# Reading a helical binder against a nucleotidyltransferase

## How the starting design sits

What does a small helical protein need in order to hold on to this target? The target is a nucleotidyltransferase family protein from Anaerolineae bacterium, and the binder is a 92-residue minibinder. Structures and outcomes alike are computed, not measured: each effect reported here is read from an interface score that a structure prediction model supplies.

Target sequence: MKTQTNVGLGIADIIGNKRDEVLALANKHGAYNVRVFGSVARNEAMPNSDVDFLVEWDFARISPWGGAGLDIELRELLGRSVDVVTIEDLHPLMRSSVLEEAITL

Starting binder sequence: STLEERIIETKKSKQKNYSAMKNSKDAKEQLKLVPKIKKNIEQLIKYGVISKEDIEEMKKLYKKLQEKLIEKFPELRDEIEKVYDDLLDVLN

In silico complex, binder last:
Amino acid sequence: MKTQTNVGLGIADIIGNKRDEVLALANKHGAYNVRVFGSVARNEAMPNSDVDFLVEWDFARISPWGGAGLDIELRELLGRSVDVVTIEDLHPLMRSSVLEEAITL
Amino acid sequence: STLEERIIETKKSKQKNYSAMKNSKDAKEQLKLVPKIKKNIEQLIKYGVISKEDIEEMKKLYKKLQEKLIEKFPELRDEIEKVYDDLLDVLN
Repeated sequence: MKTQTNVGLGIADIIGNKRDEVLALANKHGAYNVRVFGSVARNEAMPNSDVDFLVEWDFARISPWGGAGLDIELRELLGRSVDVVTIEDLHPLMRSSVLEEAITL
Repeated sequence: STLEERIIETKKSKQKNYSAMKNSKDAKEQLKLVPKIKKNIEQLIKYGVISKEDIEEMKKLYKKLQEKLIEKFPELRDEIEKVYDDLLDVLN
């Protein structure tokens, strides 16, 4: 049994072996350049923390569902709340810090 | 612009309106965005790019959002029902 107990959880703890499934769902809905930011990216997540995803949309491929479909399917896959945003969705003052901490999946 | 370009622009507009609505903390701001999303959906249906499965899932989403907003702002029930029912009618 491999246990590395930290106060905060990171990508390996929260996403774990589901990385490829996350990327497949993103691609299905037309999202690419999938990154994680926020507490999960900083290894500060609690067991019930939301997962913050930063994505880009390919509007030639985006499903008619768009981001709503991806939100729903990621929540079902990961068993927790998610927040899927683009740079444009972020408050301008937050963009630099989010981009600096974001980790590409 | 070509039909493909118009479809792409409509999808882009819809995603922008959905993101703004999802991130809004203000009931009146959300109610202003729902008619814009309705127009986006009408255009996508007209272009033939929305499946019946998509329609059924969109109904579930917008019914759930309507119910949650009424729960949070019961004093706005009539306005919320009117605005969301107009969108839901497009999906029937």

Where does the starting design touch? Mostly through its helix 1. There, Ile8 and Lys12 lie against the target's Phe59, and Ile8 also reaches Ala60. Lys11 and Lys14 hydrogen-bond to the backbone of the target's Ile62 and Pro64. Gln15 sits among Trp57, Phe59 and Ile62 and hydrogen-bonds to the backbone of Gly67. Further along, Tyr18 hydrogen-bonds to Asp71, while Lys22 forms a salt bridge with the same aspartate and a hydrogen bond to the backbone of Val84. Helix 3 adds Glu57 against Trp65 and Met58 against Pro64.

## Helices 1 and 3 around Pro64 and Trp65

What happens if the Pro64 contact gets a larger cation while a charge beside Trp65 disappears? The first design makes the replacements K14R, on helix 1, and E57A, on helix 3. Predicted binding is essentially unchanged, so the starting design remains the running best. Arg14 keeps the hydrogen bond to the backbone of Pro64 and adds one to that of Trp65, while Ala57 still touches Trp65. Perhaps the starting side chains already do enough here, though the pair cannot show whether two opposite effects cancel.

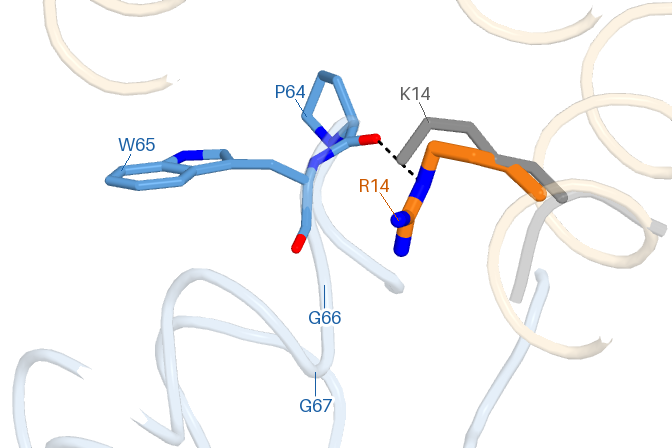
K14R in close-up, old side chain gray and new one orange, with the target's Pro64, Trp65, Gly66 and Gly67 in blue. Each close-up shows one of several predicted models, with close polar atoms joined by dashes; the text counts only contacts that most of the models share.

Can helix 1 reach Asp89, and can a reshaped side chain on helix 3 settle nearer the target? This design pairs N23R with L61I. It is predicted to improve binding, and both replacements are carried forward. Asn23 has only a marginal contact with the target's Asp89; Arg23 lies against it. Leu61 hardly meets Ala68, whereas Ile61 touches Trp65, Ala68, Gly69 and Ile72. Opposite charge at Asp89 and more apolar contact on helix 3 are plausible reasons, but the two gains arrive together.

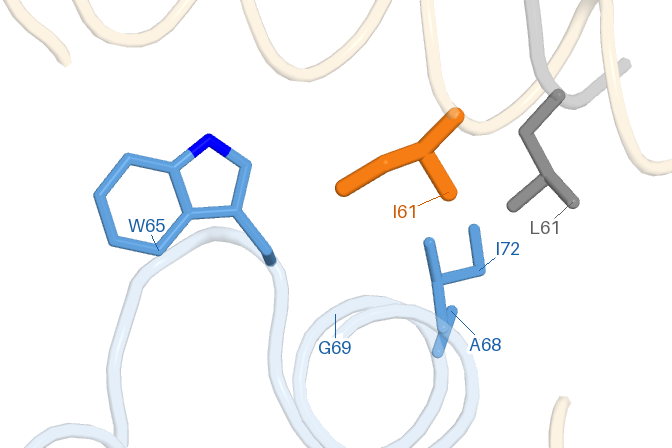
L61I in close-up, with the target's Trp65, Ala68, Gly69 and Ile72.

Would position 15 do better as a purely greasy residue? The replacements are Q15V on helix 1 and D54E on helix 3. The calculation strongly disfavors this design, and the running best stays. Gln15 touches Trp57, Phe59 and Ile62 and hydrogen-bonds to the backbone of Gly67; Val15 keeps only Phe59. Glu54 holds on to Pro64, as Asp54 does, and adds Trp65. The likely weakness is valine, which is smaller and cannot hydrogen-bond through its side chain.

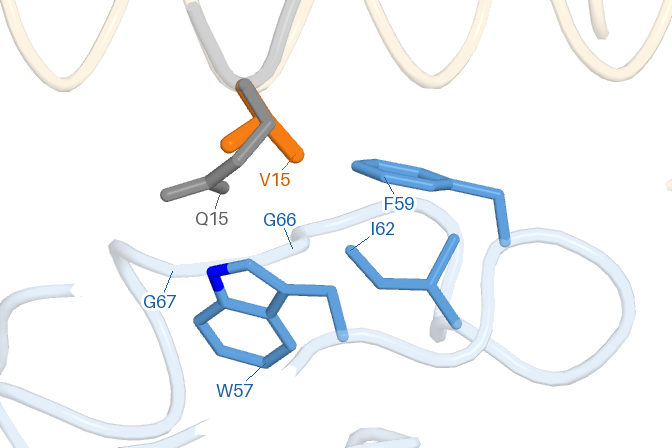
Q15V in close-up, with the target's Trp57, Phe59, Ile62, Gly66 and Gly67.

What if position 15 stays polar but takes a negative charge? This design combines Q15E with K12R and E57A. Predicted binding is about the same, and none of the three is adopted. Glu15 still hydrogen-bonds to the backbone of Gly67 and touches Phe59, Ile62 and Gly66, though it gives up Trp57. Arg12 stays on Phe59 and Ala57 on Trp65. The contacts are largely conserved, which fits the flat result.

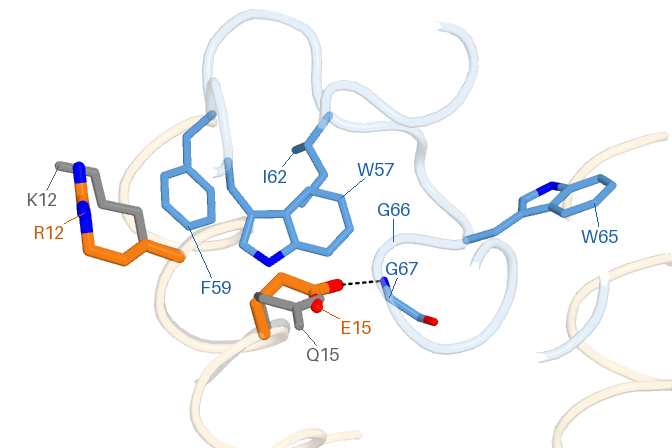
Q15E and K12R in close-up, with the target's Trp57, Phe59, Ile62, Trp65, Gly66 and Gly67.

Does the same glutamate behave differently beside a smaller neighbor? Here Q15E comes with K14T on helix 1 and K68L on helix 3. The calculation favors this design by a wide margin, and all three replacements join the running best. Thr14 gives up lysine's hydrogen bond to the backbone of Pro64 and rests on Trp65. Glu15 now hydrogen-bonds to Trp57 and touches Ile62, despite lying near the like-charged Asp89. Leu68 removes a positive charge close to the target's Arg75, which may ease repulsion, but no single replacement can be given the credit.

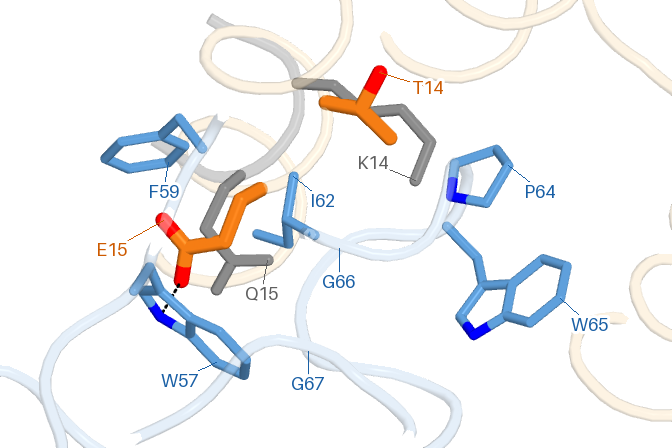
Q15E and K14T in close-up, with the target's Trp57, Phe59, Ile62, Pro64, Trp65, Gly66 and Gly67.

## Phe59 at one end, Asp71 at the other

Could aromatic rings take over from the lysines of helix 1? This design makes K12Y, K22F and, on helix 3, M58E. It is predicted to impair binding severely, so the running best holds. Tyr12 remains on Phe59 and gains a hydrogen bond to the target's Glu88. Lys22, however, had salt bridges with Asp71 and Asp83 and a hydrogen bond to the backbone of Val84; Phe22 merely touches Ala68 and Asp71. Glu58 also loses Pro64. An uncharged ring cannot replace lysine's charge beside two aspartates, which probably contributes.

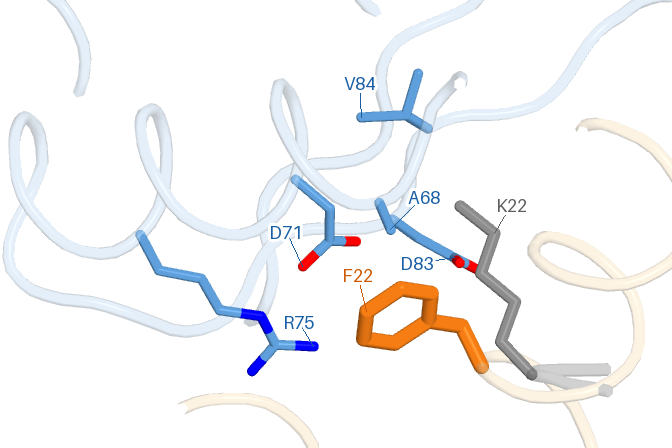
K22F in close-up, with the target's Ala68, Asp71, Arg75, Asp83 and Val84.

Is helix 1 improved by simpler aliphatic side chains? The replacements are I8V, K12L and Y18L. Predicted binding is reduced greatly, and nothing is kept. Val8 loses the steady contact that Ile8 has with Phe59 and Ala60. Leu12 stays on Phe59. Tyr18 touches Gly67, Ala68 and Asp71 and hydrogen-bonds to that aspartate; Leu18 retains Ala68 alone. A leucine side chain has no hydroxyl with which to hydrogen-bond, a likely part of the loss.

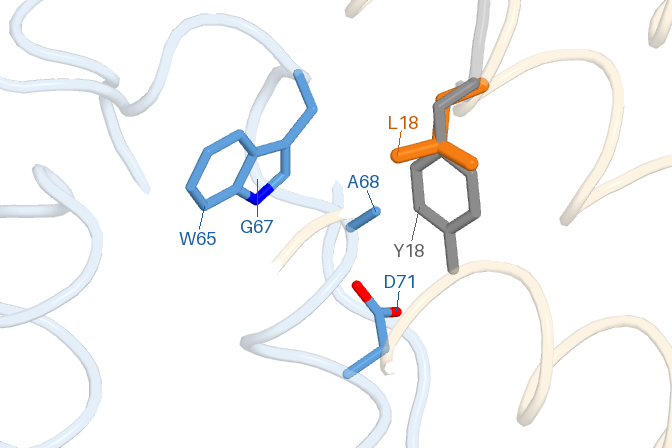
Y18L in close-up, with the target's Trp65, Gly67, Ala68 and Asp71.

Now that position 15 is a glutamate, can glutamine return? This design tests E15Q with K12R and L68R. It is expected to hurt badly, and the running best is retained. Gln15 touches Trp57, Phe59, Ile62 and Gly66, a wider spread than Glu15 has, but lacks the hydrogen bond to Trp57. Arg12 again stays on Phe59. Arg68 places a positive charge near the target's Arg75, so renewed repulsion is one possible cause.

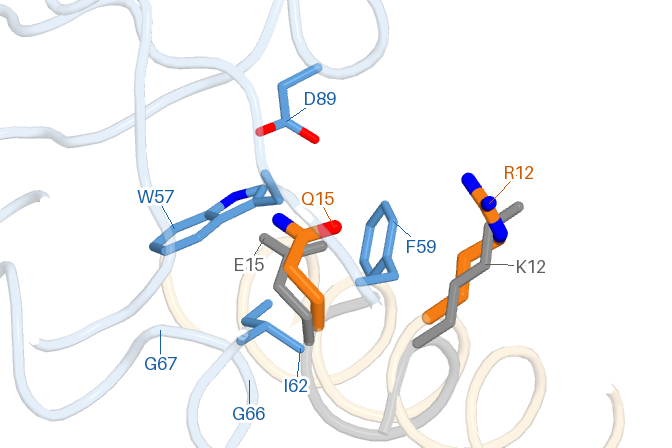
E15Q and K12R in close-up, with the target's Trp57, Phe59, Ile62, Gly66, Gly67 and Asp89.

## Helix 3 beside Ile72

Does helix 3 tolerate more polarity where it meets Ile72? The replacements are K64N and L65E. The calculation disfavors the design heavily, and neither is carried forward. Asn64 keeps lysine's contact with Ile72. Leu65 also rests on Ile72, but Glu65 gives that up and comes near the target's Asp71. Putting one negative charge close to another is the likeliest problem, and Lys22 on helix 1 also loses its links to Asp83 and the backbone of Val84.

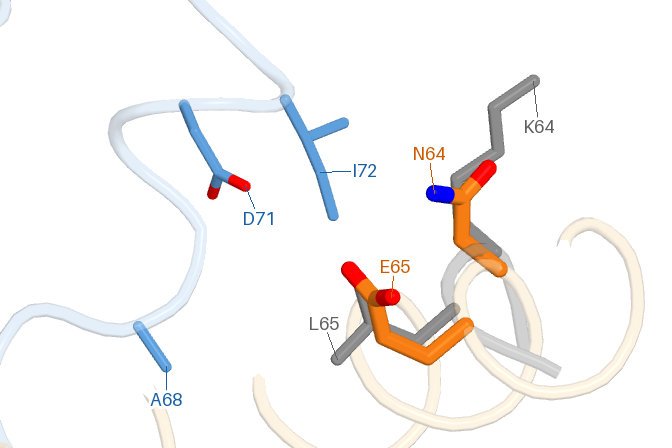
L65E and K64N in close-up, with the target's Ala68, Asp71 and Ile72.

## Position 15 and the residues around it

If Glu15 lies near Asp89, would a lysine be happier there? This design makes E15K, along with L68S on helix 3. Predicted binding is much reduced, and the running best stands. Lys15 does form a salt bridge with Asp89, adds a hydrogen bond to Thr86 and touches Trp57, Phe59, Ile62 and Gly66. Ser68 makes no steady contact. The new contacts at position 15 look attractive, so they do not explain the result; losses elsewhere, such as Met58 leaving Pro64, may matter.

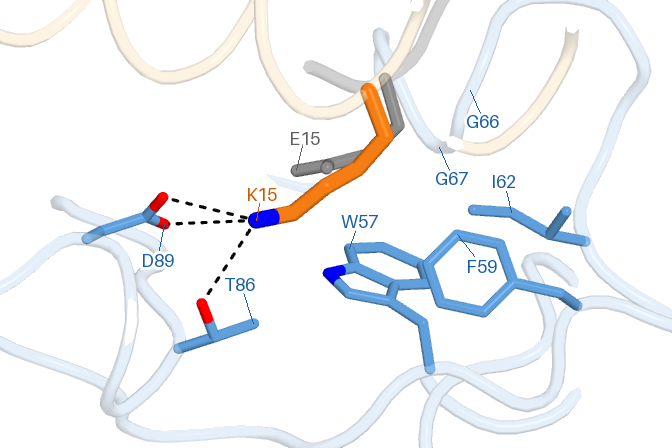
E15K in close-up, with the target's Trp57, Phe59, Ile62, Gly66, Gly67, Thr86 and Asp89.

Can a polar but non-aromatic residue stand in for Tyr18? The replacements are Y18Q and, on helix 3, K64R. The design is predicted to impair binding strongly, and it is set aside. Gln18 touches only Ala68, without tyrosine's contacts to Gly67 and Asp71 or its hydrogen bond to Asp71. Arg64 stays on Ile72 and gains a salt bridge with the target's Glu76. That gain evidently does not rescue the design; the smaller contact at position 18 is a reasonable suspect.

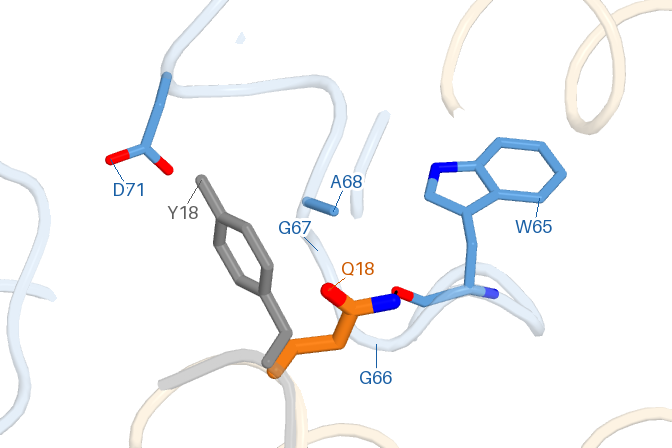
Y18Q in close-up, with the target's Trp65, Gly66, Gly67, Ala68 and Asp71.

With Trp57 and Phe59 so close, why not place an aromatic ring at position 15? This design tests E15F with S19N, both on helix 1. It is strongly disfavored by the calculation, leaving the running best as it was. Phe15 does touch Trp57, Phe59, Ile62 and Gly66, but cannot make Glu15's hydrogen bond to Trp57. Ser19 hydrogen-bonds to Asp89, and Asn19 has no steady contact. The loss of both hydrogen bonds may outweigh the added apolar surface.

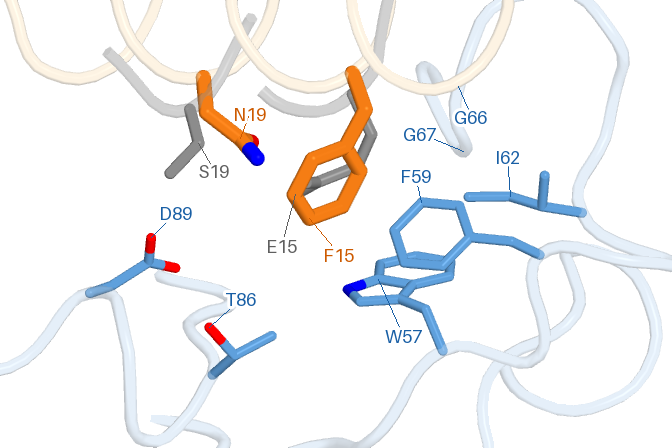
E15F and S19N in close-up, with the target's Trp57, Phe59, Ile62, Gly66, Gly67, Thr86 and Asp89.

What if bulk is added at two places and a charge at a third? The replacements are T14L and Y18E on helix 1 and L44Y on helix 2. Binding is expected to suffer greatly, and the running best is kept. Before the change, Thr14 rests on Trp65, Leu44 on Pro64, and Tyr18 hydrogen-bonds to Asp71. Afterward the model cannot place the binder reliably, so there are no new contacts to interpret. A glutamate facing Asp71 would be a poor match of charge, but that is only a guess at the cause.

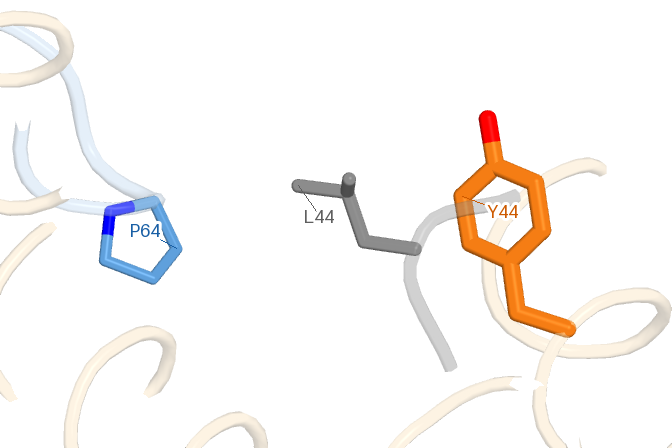
L44Y in close-up beside the target's Pro64, with the variant laid onto the earlier design's pose.

Is tyrosine's ring enough without its hydroxyl? This design makes Y18F together with E15Q and R23I, all on helix 1. Predicted binding falls sharply, and none of them is adopted. Phe18 touches Trp65 and Ala68 but loses the hydrogen bond to Asp71. Gln15 gains apolar neighbors yet lacks the bond to Trp57. Ile23 still touches Asp89, without arginine's salt bridge. Three polar links vanish together, a plausible shared reason that leaves the individual shares unknown.

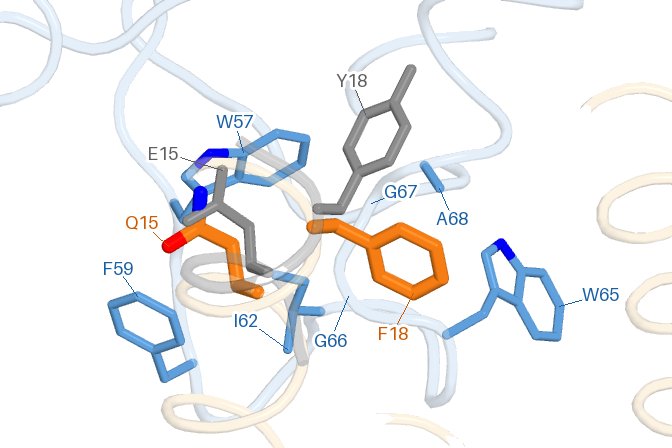
E15Q and Y18F in close-up, with the target's Trp57, Phe59, Ile62, Trp65, Gly66, Gly67 and Ala68.

How much do the two charged side chains at positions 15 and 23 matter? The replacements are E15A and R23L. The calculation counts heavily against this design, and the running best remains. Ala15 touches only Gly66, losing Trp57 and Ile62. Leu23 makes little more than marginal contact with Val85 and Asp89, where Arg23 had a salt bridge. Alanine is too short to span the old contacts and leucine carries no charge, so both changes may contribute.

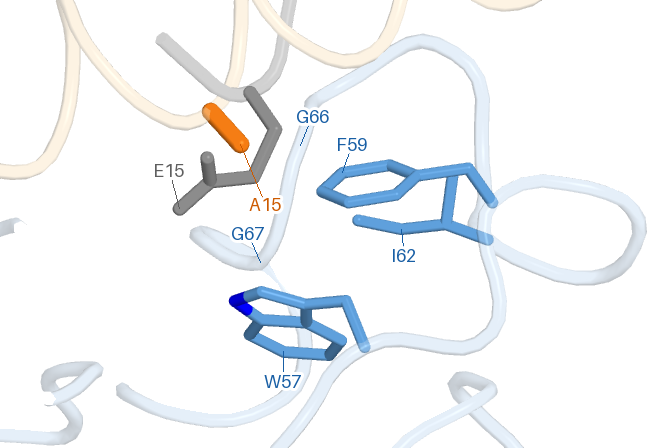
E15A in close-up, with the target's Trp57, Phe59, Ile62, Gly66 and Gly67.

Can Lys11 become neutral while other positions change around it? This design combines K11Q with Y18L on helix 1 and E57R on helix 3. It is predicted to bind far less well, and the running best is unchanged. Gln11 keeps both the contact with Ile62 and the hydrogen bond to its backbone. Arg57 stays on Trp65 and gains a salt bridge with the target's Glu73, though it sits near the binder's own Lys28. Leu18 touches Trp65 alone, so the lost bond to Asp71 is the clearest deficit.

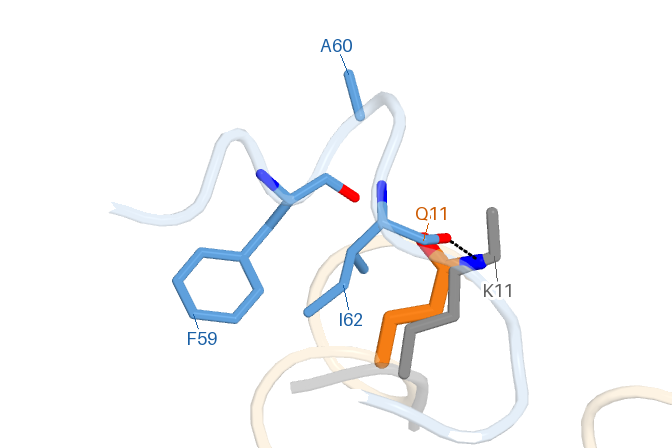
K11Q in close-up, with the target's Phe59, Ala60 and Ile62.

Does glutamine at position 15 fare better when position 68 is left alone? Here E15Q and K12R return with I50L, in the loop before helix 3. Predicted binding again drops by a large margin, and no replacement is kept. Arg12 remains on Phe59 and Leu50 on Pro64, as their predecessors do. Gln15 contacts Trp57, Phe59, Ile62 and Gly66 but once more lacks the hydrogen bond to Trp57. That missing bond is the most visible difference, though the design does not isolate it.

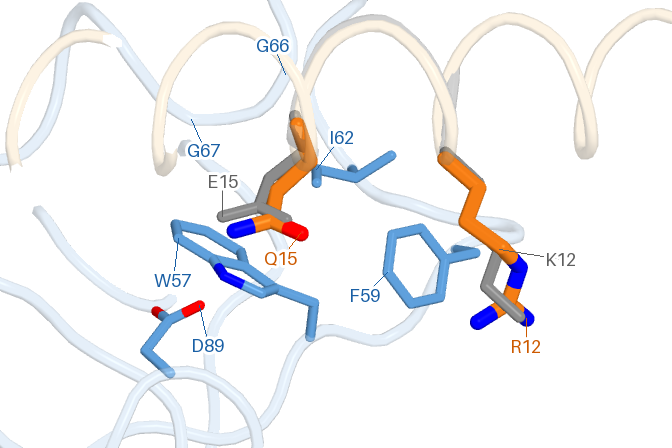
E15Q and K12R in close-up, with the target's Trp57, Phe59, Ile62, Gly66, Gly67 and Asp89.

The overall best is therefore the design carrying N23R, L61I, K14T, Q15E and K68L, which is predicted to bind far better than the starting design.

Best binder sequence: STLEERIIETKKSTEKNYSAMKRSKDAKEQLKLVPKIKKNIEQLIKYGVISKEDIEEMKKIYKKLQELLIEKFPELRDEIEKVYDDLLDVLN

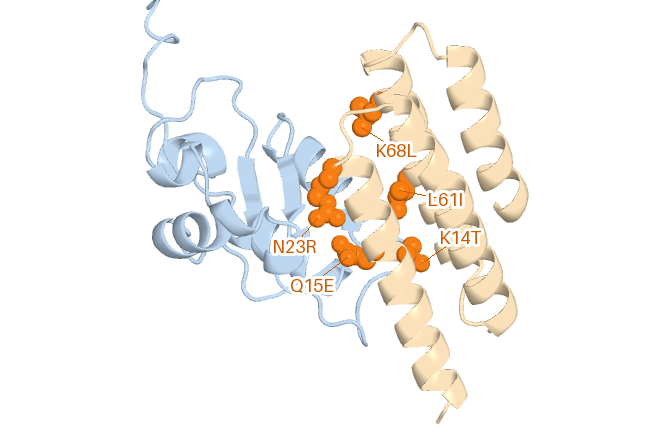
The whole complex, target pale blue and binder pale orange, with the side chains that differ from the start as orange spheres.

## What this target wants from a binder

Which positions carry the predicted interface? Chiefly one face of helix 1, supported by helix 3. At position 15 the predictions favor glutamate, hydrogen-bonded to Trp57, once Thr14 and Leu68 are present. Glutamine, lysine, phenylalanine and alanine all appear in much poorer designs there, always with other replacements. In the earlier background, glutamate and glutamine come out about even.

At position 18 the predictions favor tyrosine, which offers both a ring and a hydrogen bond to Asp71. Leucine, glutamine, glutamate and phenylalanine all accompany large losses, though never alone. Near the target's acidic residues, positive charge looks suitable: Lys22 for Asp71 and Asp83, Arg23 for Asp89. Lys15 is a caution, since a salt bridge does not guarantee a better design.

Helix 3 seems to want apolar side chains at positions 61 and 65, against Ala68 and Ile72, and Met58 beside Pro64 and Trp65. Position 57 looks more forgiving, as alanine twice appears without a clear change. Position 12 accepts arginine in one neutral design, but its other replacements sit in poor combinations.

What is best avoided? The predictions advise against negative charge near Asp71, positive charge near Arg75, and trading helix 1's polar links for greasy bulk. Because nearly every design changes several residues at once, these are leanings to test one replacement at a time, not settled rules.